Minibinder variants against a glutathione transferase from Adineta steineri

A glutamate flanked in sequence by tyrosines lies in the binding site on this target, a glutathione transferase from the rotifer Adineta steineri. The surface around it is built from several helices and the loops beside them. The binder is a helical miniprotein of 65 residues. All structures and binding effects described here were computed with a model, and none was measured.

Target sequence: MGKTPTEDAYIMMLCEQAHDFRLKTYEVFYGPEGTTKERRKNFADKVISEELKKFDDYFGKHKTKFAVGDHPTVADFQLYEYIDAGLAIDEEHTLINKLPNVKQFMKTIRELPRVGDYITKAHAQLPLNAKMAQFAGQVLEQK

Starting binder sequence: VLKDFEFDEEEKEMAKIVEERLKKATPEAFKLVFQVVKLSKKRKGEPDANPIMLRTILLILYYPN

This is the structural model for those sequences.
């Protein structure tokens, strides 16, 4: 958890926001928005973009090295994986260029010691979603 | 820590890696892993979160803390 009750509150809030974001990605991964490339693109451009902008605004407002403070917490690791999943819906990989604070956050996590090498290996071995998913139930090609 | 989860074959391989690395984990890393496991269990009835949970746990376990 965090170092103070205030940090603990932010950690809890961010983890709940990460889960709310994941529920929206389920419209693509398990729902009708994942059935065609056009539907996935429209969902990414309108829904995922808007939701990631909320995280981008949060990171821009709170100028800490990590999501909460100067030390990694559970919120950092949850946000990384859920944001990575949301960005995978944007198959053109253009949304991240409109989200500078999210981009920097993701870079900060990848630059943690040994984490970058692990991400390359593990994301090649585990899909984002359960095998029943319409999209990303199998390992996605890394780009 | 992972006893409450049902894994497919790929997930079982990664779960074994998680269990092996947990033997070497610091108290801080283990606490973070436990928090991820708790968060992944909260919403039973939704599609399972096993792959993203395991990916998140491995991020924590690869980070030296």
């Amino acid at each position: 958890m965090g170092k103070t009750p205030t940090e603990d509150a932010y950690i809890m809030m961010l983890c709940e926001q990460a889960h709310d974001f994941r529920l929206k990605t389920y419209e693509v991964f398990y729902g009708p928005e994942g059935t065609t490339k056009e539907r996935r693109k429209n969902f990414a451009d309108k829904v995922i973009s808007e939701e990631l902008k909320k995280f981008d605004d949060y990171f821009g407002k709170h100028k800490t090295k990590f999501a909460v403070g100067d030390h990694p917490t559970v919120a950092d690791f949850q946000l990384y994986e859920y944001i990575d999943a949301g960005l995978a819906i944007d198959e053109e990989h253009t949304l991240i260029n409109k989200l500078p604070n999210v981009k920097q956050f993701m870079k900060t996590i990848r630059e943690l010691p040994r984490v970058g090498d692990y991400i390359t290996k593990a994301h090649a071995q585990l899909p984002l979603n359960a095998k029943m998913a319409q999209f990303a139930g199998q390992v996605l090609e890394q780009k | 820590v992972l006893k409450d989860f049902e894994f497919d074959e790929e997930e079982k391989e990664m779960a074994k890696i998680v269990e092996e690395r947990l033997k070497k984990a610091t108290p801080e890393a283990f606490k973070l892993v436990f928090q991820v496991v708790k968060l992944s269990k909260k919403r039973k009835g939704e599609p399972d979160a096993n792959p993203i949970m395991l990916r998140t746990i491995l991020l924590i376990l690869y980070y030296p803390n």

In the starting model, the binder's third helix lay across the site, with its R55 paired to that glutamate, target E81, and to target D84. Binder I52, L58, L59, Y62 and Y63 rested on largely aromatic and aliphatic surfaces on either side. The second helix and the loop after it ran past target V74, C15 and H19, while the first helix reached the edge near target L126. Each variant was made from the running best, initially the starting binder, and compared with it. Changes always refer to binder residues.

1. L58->E/Y63->Q was disfavored by the calculation. Binder L58, in the third helix, had lain against target Y118, whereas the glutamate found no steady partner. Binder Y63, in the loop after that helix, had covered target P72, L112, P113 and V115, and the glutamine only grazed P113. New polar contacts elsewhere, including a salt bridge from binder D8 to target K131, did not make up the difference. Both changes put polar groups on nonpolar surfaces, a likely cause of the predicted loss, though their shares could not be separated.

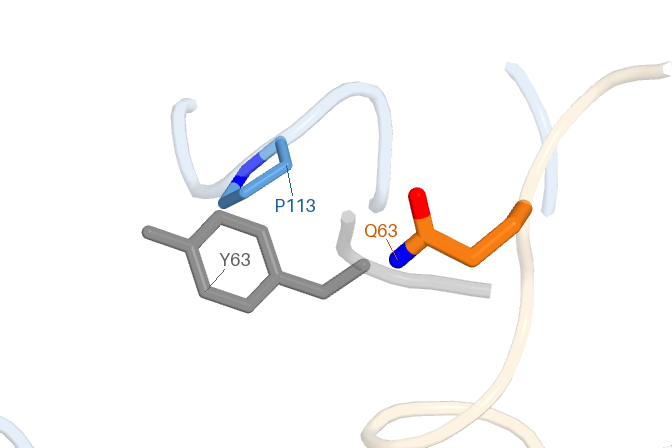
Y63->Q near target P113, with the old binder laid onto the new pose and the old side chain in gray, the new one in orange and target residues in blue. Dashes in these pictures mark polar contacts in a single prediction; the text goes by what most predictions agree on, which may be fewer bonds.

2. R43->K left predicted binding about where it was, and R43 was retained. In the loop after the binder's second helix, the arginine had rested on target H19 and formed a hydrogen bond to it. The shorter lysine kept the positive charge but hardly reached the histidine, which suggests that this contact contributed little.

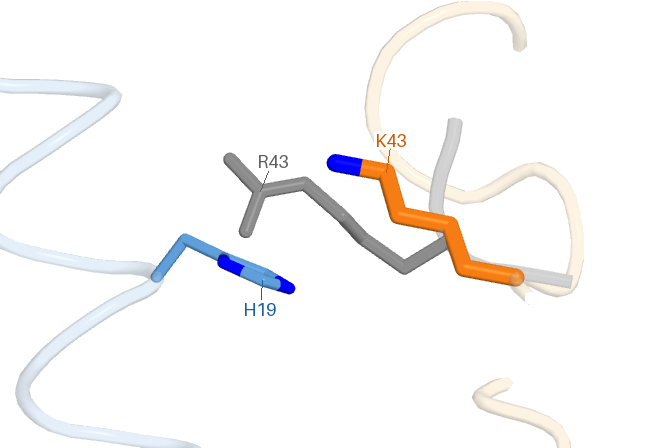
R43->K beside target H19.

3. I52->M was predicted to boost binding and became the running best. Early in the binder's third helix, the isoleucine had touched target R22, E81 and Y82. Methionine kept R22 and Y82, gave up E81 and extended to target Y26, F29 and L128. Its longer, unbranched chain probably fitted further into this aromatic pocket, where a polarizable sulfur is also a suitable neighbor for the rings. The backbone of binder D48 gained a hydrogen bond to target Y26 as well.

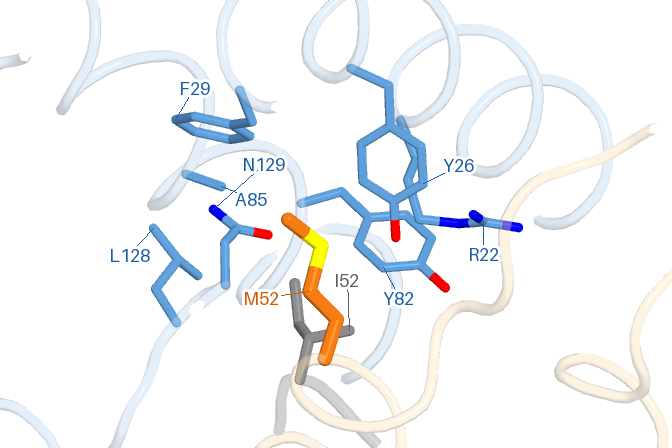
I52->M among target R22, Y26, F29, Y82, A85, L128 and N129.

4. L58->G gave a predicted loss. With the leucine side chain gone, this position made almost no contact with target Y118. A salt bridge between binder R43 and target E16 also disappeared, while another formed between binder E46 and target R22. Glycine leaves the tyrosine ring less covered and tends to destabilize a helix, and either effect could have mattered. The result was consistent with variant 1, which had also removed this leucine.

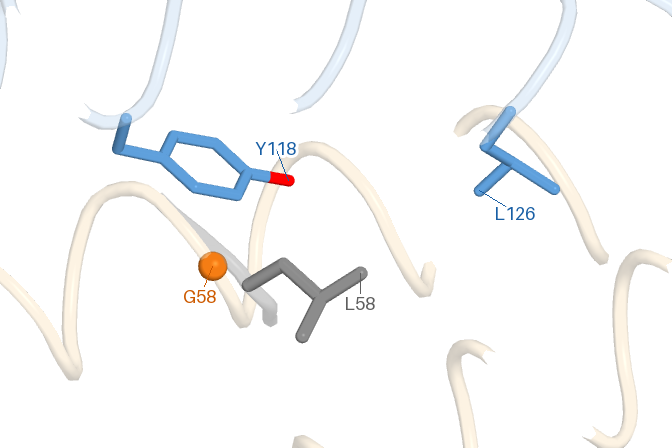
L58->G with target Y118 and L126.

5. E10->N/Y62->I made no clear difference to the calculation and was not carried forward. Binder E10, in the first helix, had only brushed target P127, and the asparagine had no steady contact. At the end of the third helix, isoleucine kept the tyrosine's contact with target Y118 and added target R114 and V115, but binder L58 lost its hold on Y118. The new packing may simply have offset the old.

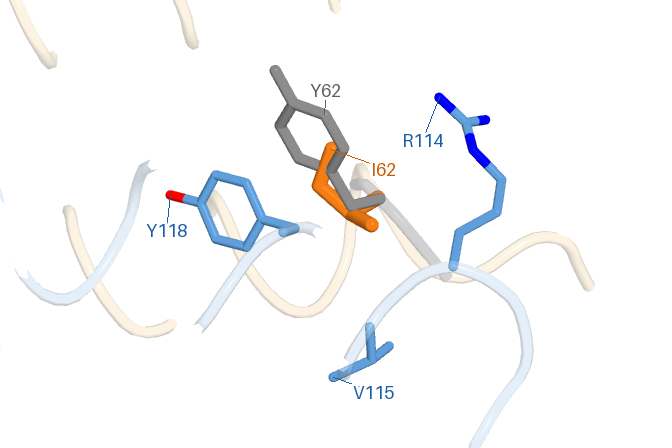
Y62->I against target R114, V115 and Y118.

6. D8->E/E11->A was less likely to bind, by the model. Binder position 8, in the loop before the first helix, skimmed target K131 as either aspartate or glutamate. Position 11, within that helix, had no steady target contact before or after. Binder P51 lost contact with target L128, but the contacts of the changed residues did not explain the result.

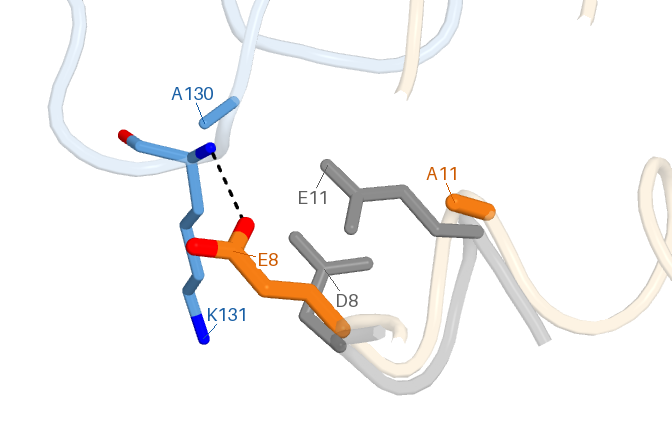
D8->E/E11->A near target A130 and K131.

7. K31->R was neutral in the prediction, so the lysine stayed. In the binder's second helix, K31 had scarcely touched target M1, and the arginine settled against it more fully. The end of a chain is often mobile, which may be why added contact there brought no evident benefit.

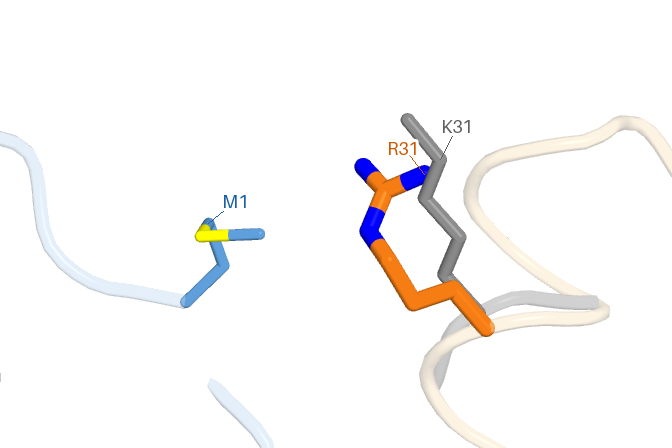
K31->R next to target M1.

8. E11->D/M52->W was predicted to diminish binding. Binder position 11 again had no steady partner. The tryptophan kept methionine's contacts with target R22, Y26, F29 and Y82, reached A85, and formed hydrogen bonds to N129 and the backbone of L128. Around it, however, binder D48 lost its backbone hydrogen bond to target Y26, and binder M14 and P51 came away from target P127 and L128, respectively. The rigid indole may have been too bulky to let its neighbors seat properly. An effect of E11->D could not be excluded, especially since variant 6 had also replaced E11.

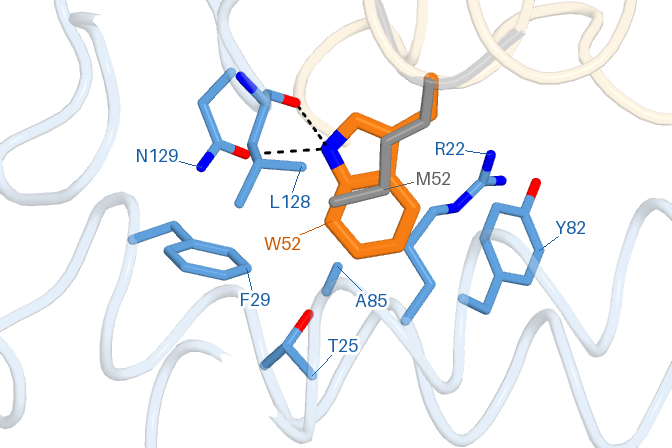
M52->W among target R22, T25, F29, Y82, A85, L128 and N129.

9. With D8->V, predicted binding was essentially unchanged, and the running best stood. The aspartate's marginal contact with target K131 gave way to no steady contact for valine. A negative charge at this point in the binder's opening loop therefore seemed dispensable, despite the nearby lysine.

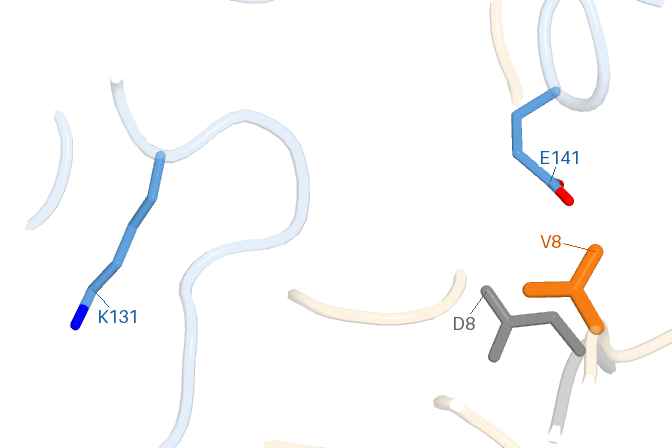
D8->V with target K131 and E141.

10. L59->I was neither favored nor disfavored by the calculation, and leucine was kept. This residue in the binder's third helix had sat against target Y80, Y118, I119 and H123. Isoleucine held on to Y80, Y118 and H123 and exchanged I119 for F77 and V115. The pocket appeared to accept either shape of a nonpolar side chain of this size.

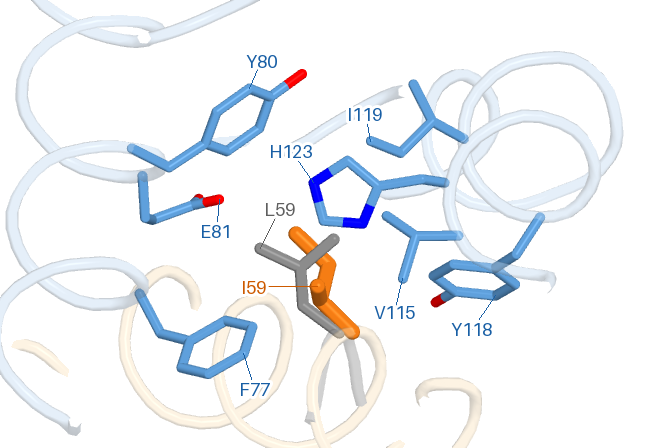
L59->I among target F77, Y80, E81, V115, Y118, I119 and H123.

11. Y62->M produced no appreciable predicted gain or loss and was set aside. Methionine lay on target Y118, as the tyrosine had, and also reached target R114. Meanwhile binder Y63 lost contact with target V115, and binder P51 with target L128. As in variant 5, position 62 did not seem to need an aromatic ring, and touching more of the target did not by itself help.

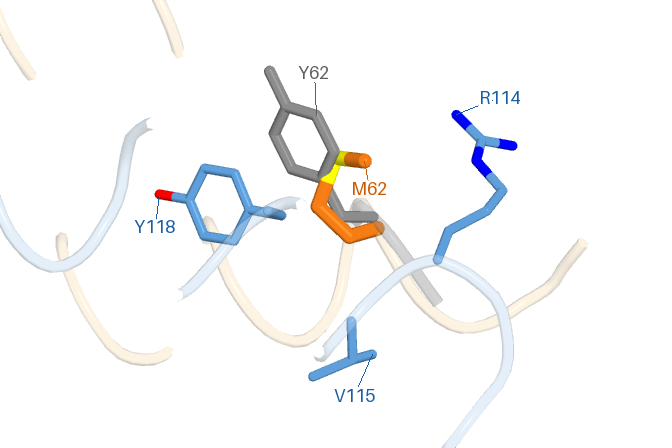
Y62->M beside target R114, V115 and Y118.

12. D8->N/Y62->H was favored by the calculation, and both changes entered the running best. Asparagine at binder position 8 had no steady contact, where aspartate had just reached target K131. Histidine at position 62 rested on target Y118, like the larger tyrosine before it. The contacts offered no clear explanation. Removing the charge at position 8 had been neutral in variant 9, which hints at a role for the histidine, but neither change was tried alone.

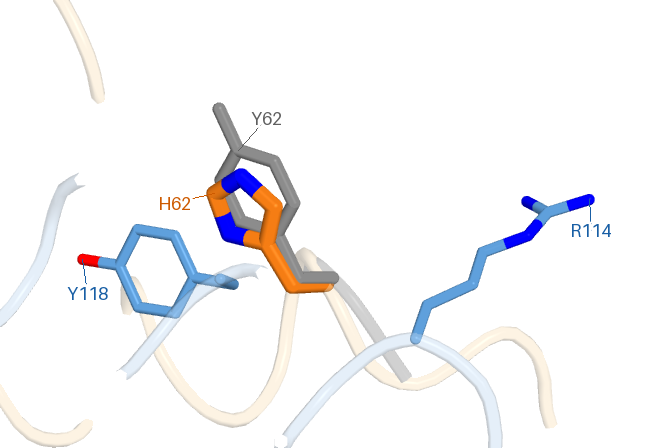
Y62->H with target R114 and Y118.

13. L32->E/R55->L brought a large predicted loss, and the model could no longer place the binder with confidence. Binder L32, in the second helix, had covered target T73 and V74. Binder R55 had formed a salt bridge with target E81, made hydrogen bonds to the side chain and backbone of H123, and lain along L126 and L128. Leucine can supply none of those polar interactions, while glutamate at position 32 would bring a charge against a valine. Losing the arginine's network was a plausible cause, but either change could have been damaging. The variant was discarded.

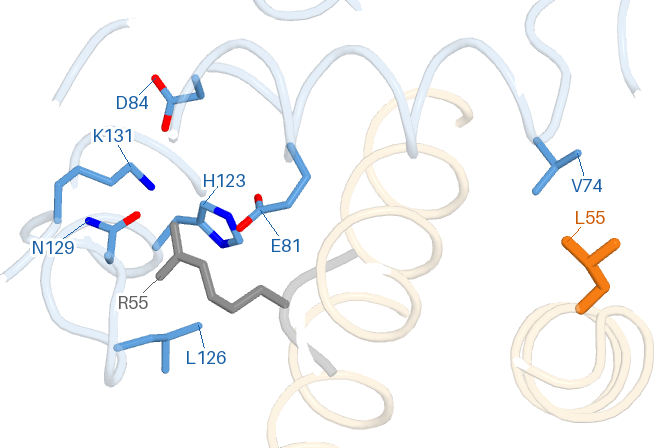
R55->L, with the variant laid onto the earlier design's pose, near target V74, E81, D84, H123, L126, N129 and K131.

14. L39->M made binding less likely, by the model. The leucine, in the binder's second helix, had fitted against target C15, V74 and Q78. Methionine kept C15 and V74 but lost Q78, and binder P51 slipped off target L128. The compact, branched leucine probably matched this patch better, so the advantage of methionine at position 52 did not extend to this spot.

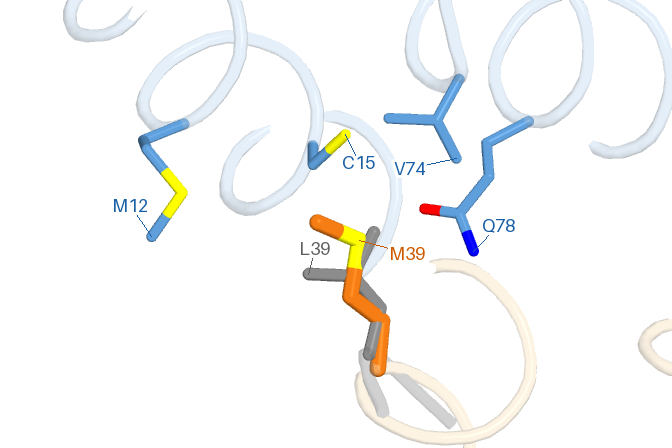
L39->M near target M12, C15, V74 and Q78.

15. Y63->W gave a predicted gain and was adopted as the running best. The tyrosine had by then been touching target P72, F77, L112, P113 and V115, and tryptophan kept all of these except P113. Since it acquired no new partner, the benefit may have come from the broader indole covering the same nonpolar patch more fully. That reading also fits variant 1, which had placed a small polar residue here.

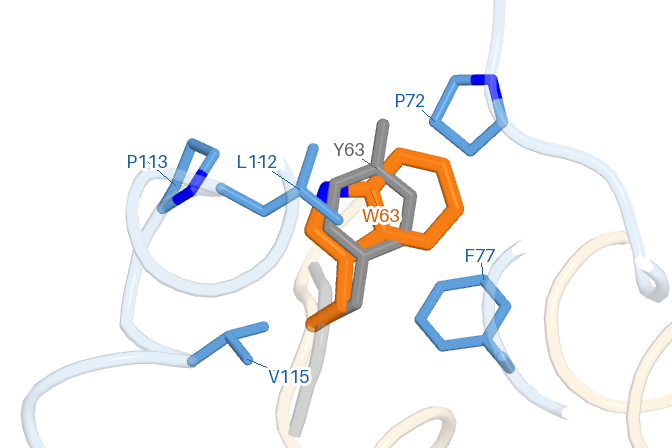
Y63->W against target P72, F77, L112, P113 and V115.

16. For P51->L/T56->Q, the calculation predicted weaker binding, and both changes were dropped. Both lay in the binder's third helix. Leucine added target P127 to the proline's contact with N129. Glutamine kept the threonine's contact with target F77, reached Q78 and E81, and formed a hydrogen bond to Q78. However, binder D48 and M52 lost their contacts with target Y26, and binder A49 left target R22. The larger side chains may have shifted the start of the helix away from the aromatic pocket, and proline may also have helped shape that turn.

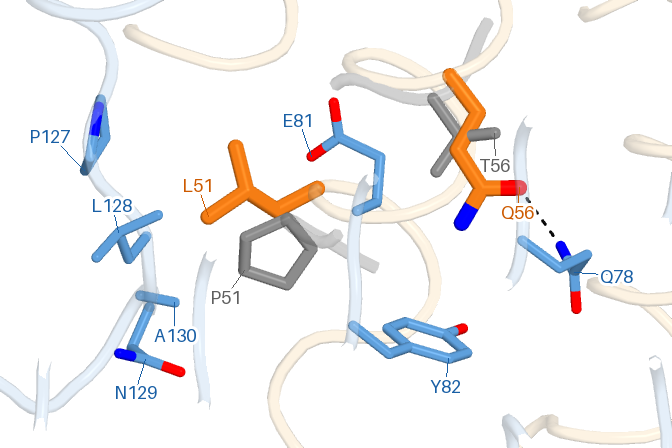
P51->L/T56->Q with target Q78, E81, Y82, P127, L128, N129 and A130.

17. E10->H/H62->M was disfavored by the calculation. In the running best, binder E10 had come to rest against target K131, an oppositely charged neighbor, whereas histidine lay on target P127. Methionine at position 62 kept the contact with target Y118, and binder M52 lost contact with target A85. Giving up either the glutamate or H62 could have been responsible, although replacing E10 had shown no evident cost in variant 5.

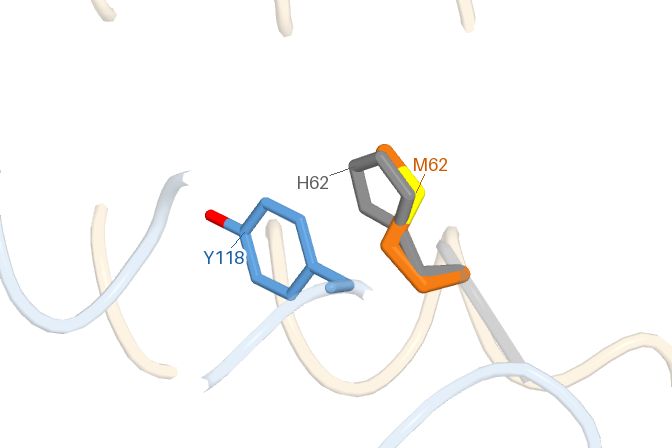
H62->M beside target Y118.

The best design overall was variant 15, carrying D8->N/I52->M/Y62->H/Y63->W. It was predicted to bind far better than the starting binder, and its interface was modelled with confidence.

Final binder sequence: VLKDFEFNEEEKEMAKIVEERLKKATPEAFKLVFQVVKLSKKRKGEPDANPMMLRTILLILHWPN

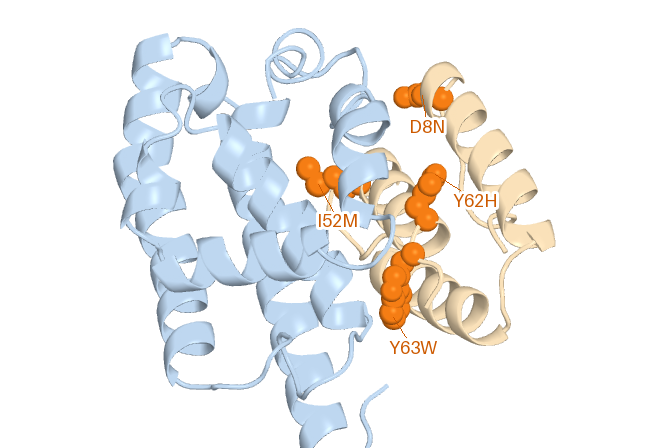
The whole final complex, with the target in pale blue, the binder in pale orange and the side chains that differ from the start as orange spheres.

The predictions favored a binder whose third helix set an arginine between nonpolar anchors. In the final model, binder R55 paired with target E81 and D84 and formed hydrogen bonds to H123 and the backbone of L126, although its contribution was never tested alone. On one side, the pocket of target Y26, F29, Y82 and L128 favored a long, flexible methionine at position 52. On the other, the patch of target P72, F77, L112 and V115 favored tryptophan at position 63. Leucine at 58 covered target Y118, and either leucine or isoleucine served at 59. Position 62 tolerated several side chains, with histidine favored in combination with N8. On the second helix, the calculation preferred leucine to methionine at 39, and L32 over target V74 appeared worth keeping.

The predictions argued against glycine at 58 and, on the evidence of paired changes, against polar residues at 58 and 63, tryptophan at 52, larger residues at 51 and 56, and replacing L32 and R55 together. Both variants that altered E11 were disfavored, with no explanation in its contacts. Single changes at the peripheral positions 8, 31 and 43 made little predicted difference, and new hydrogen bonds brought no predicted gain when the binder loosened its contact with target Y26.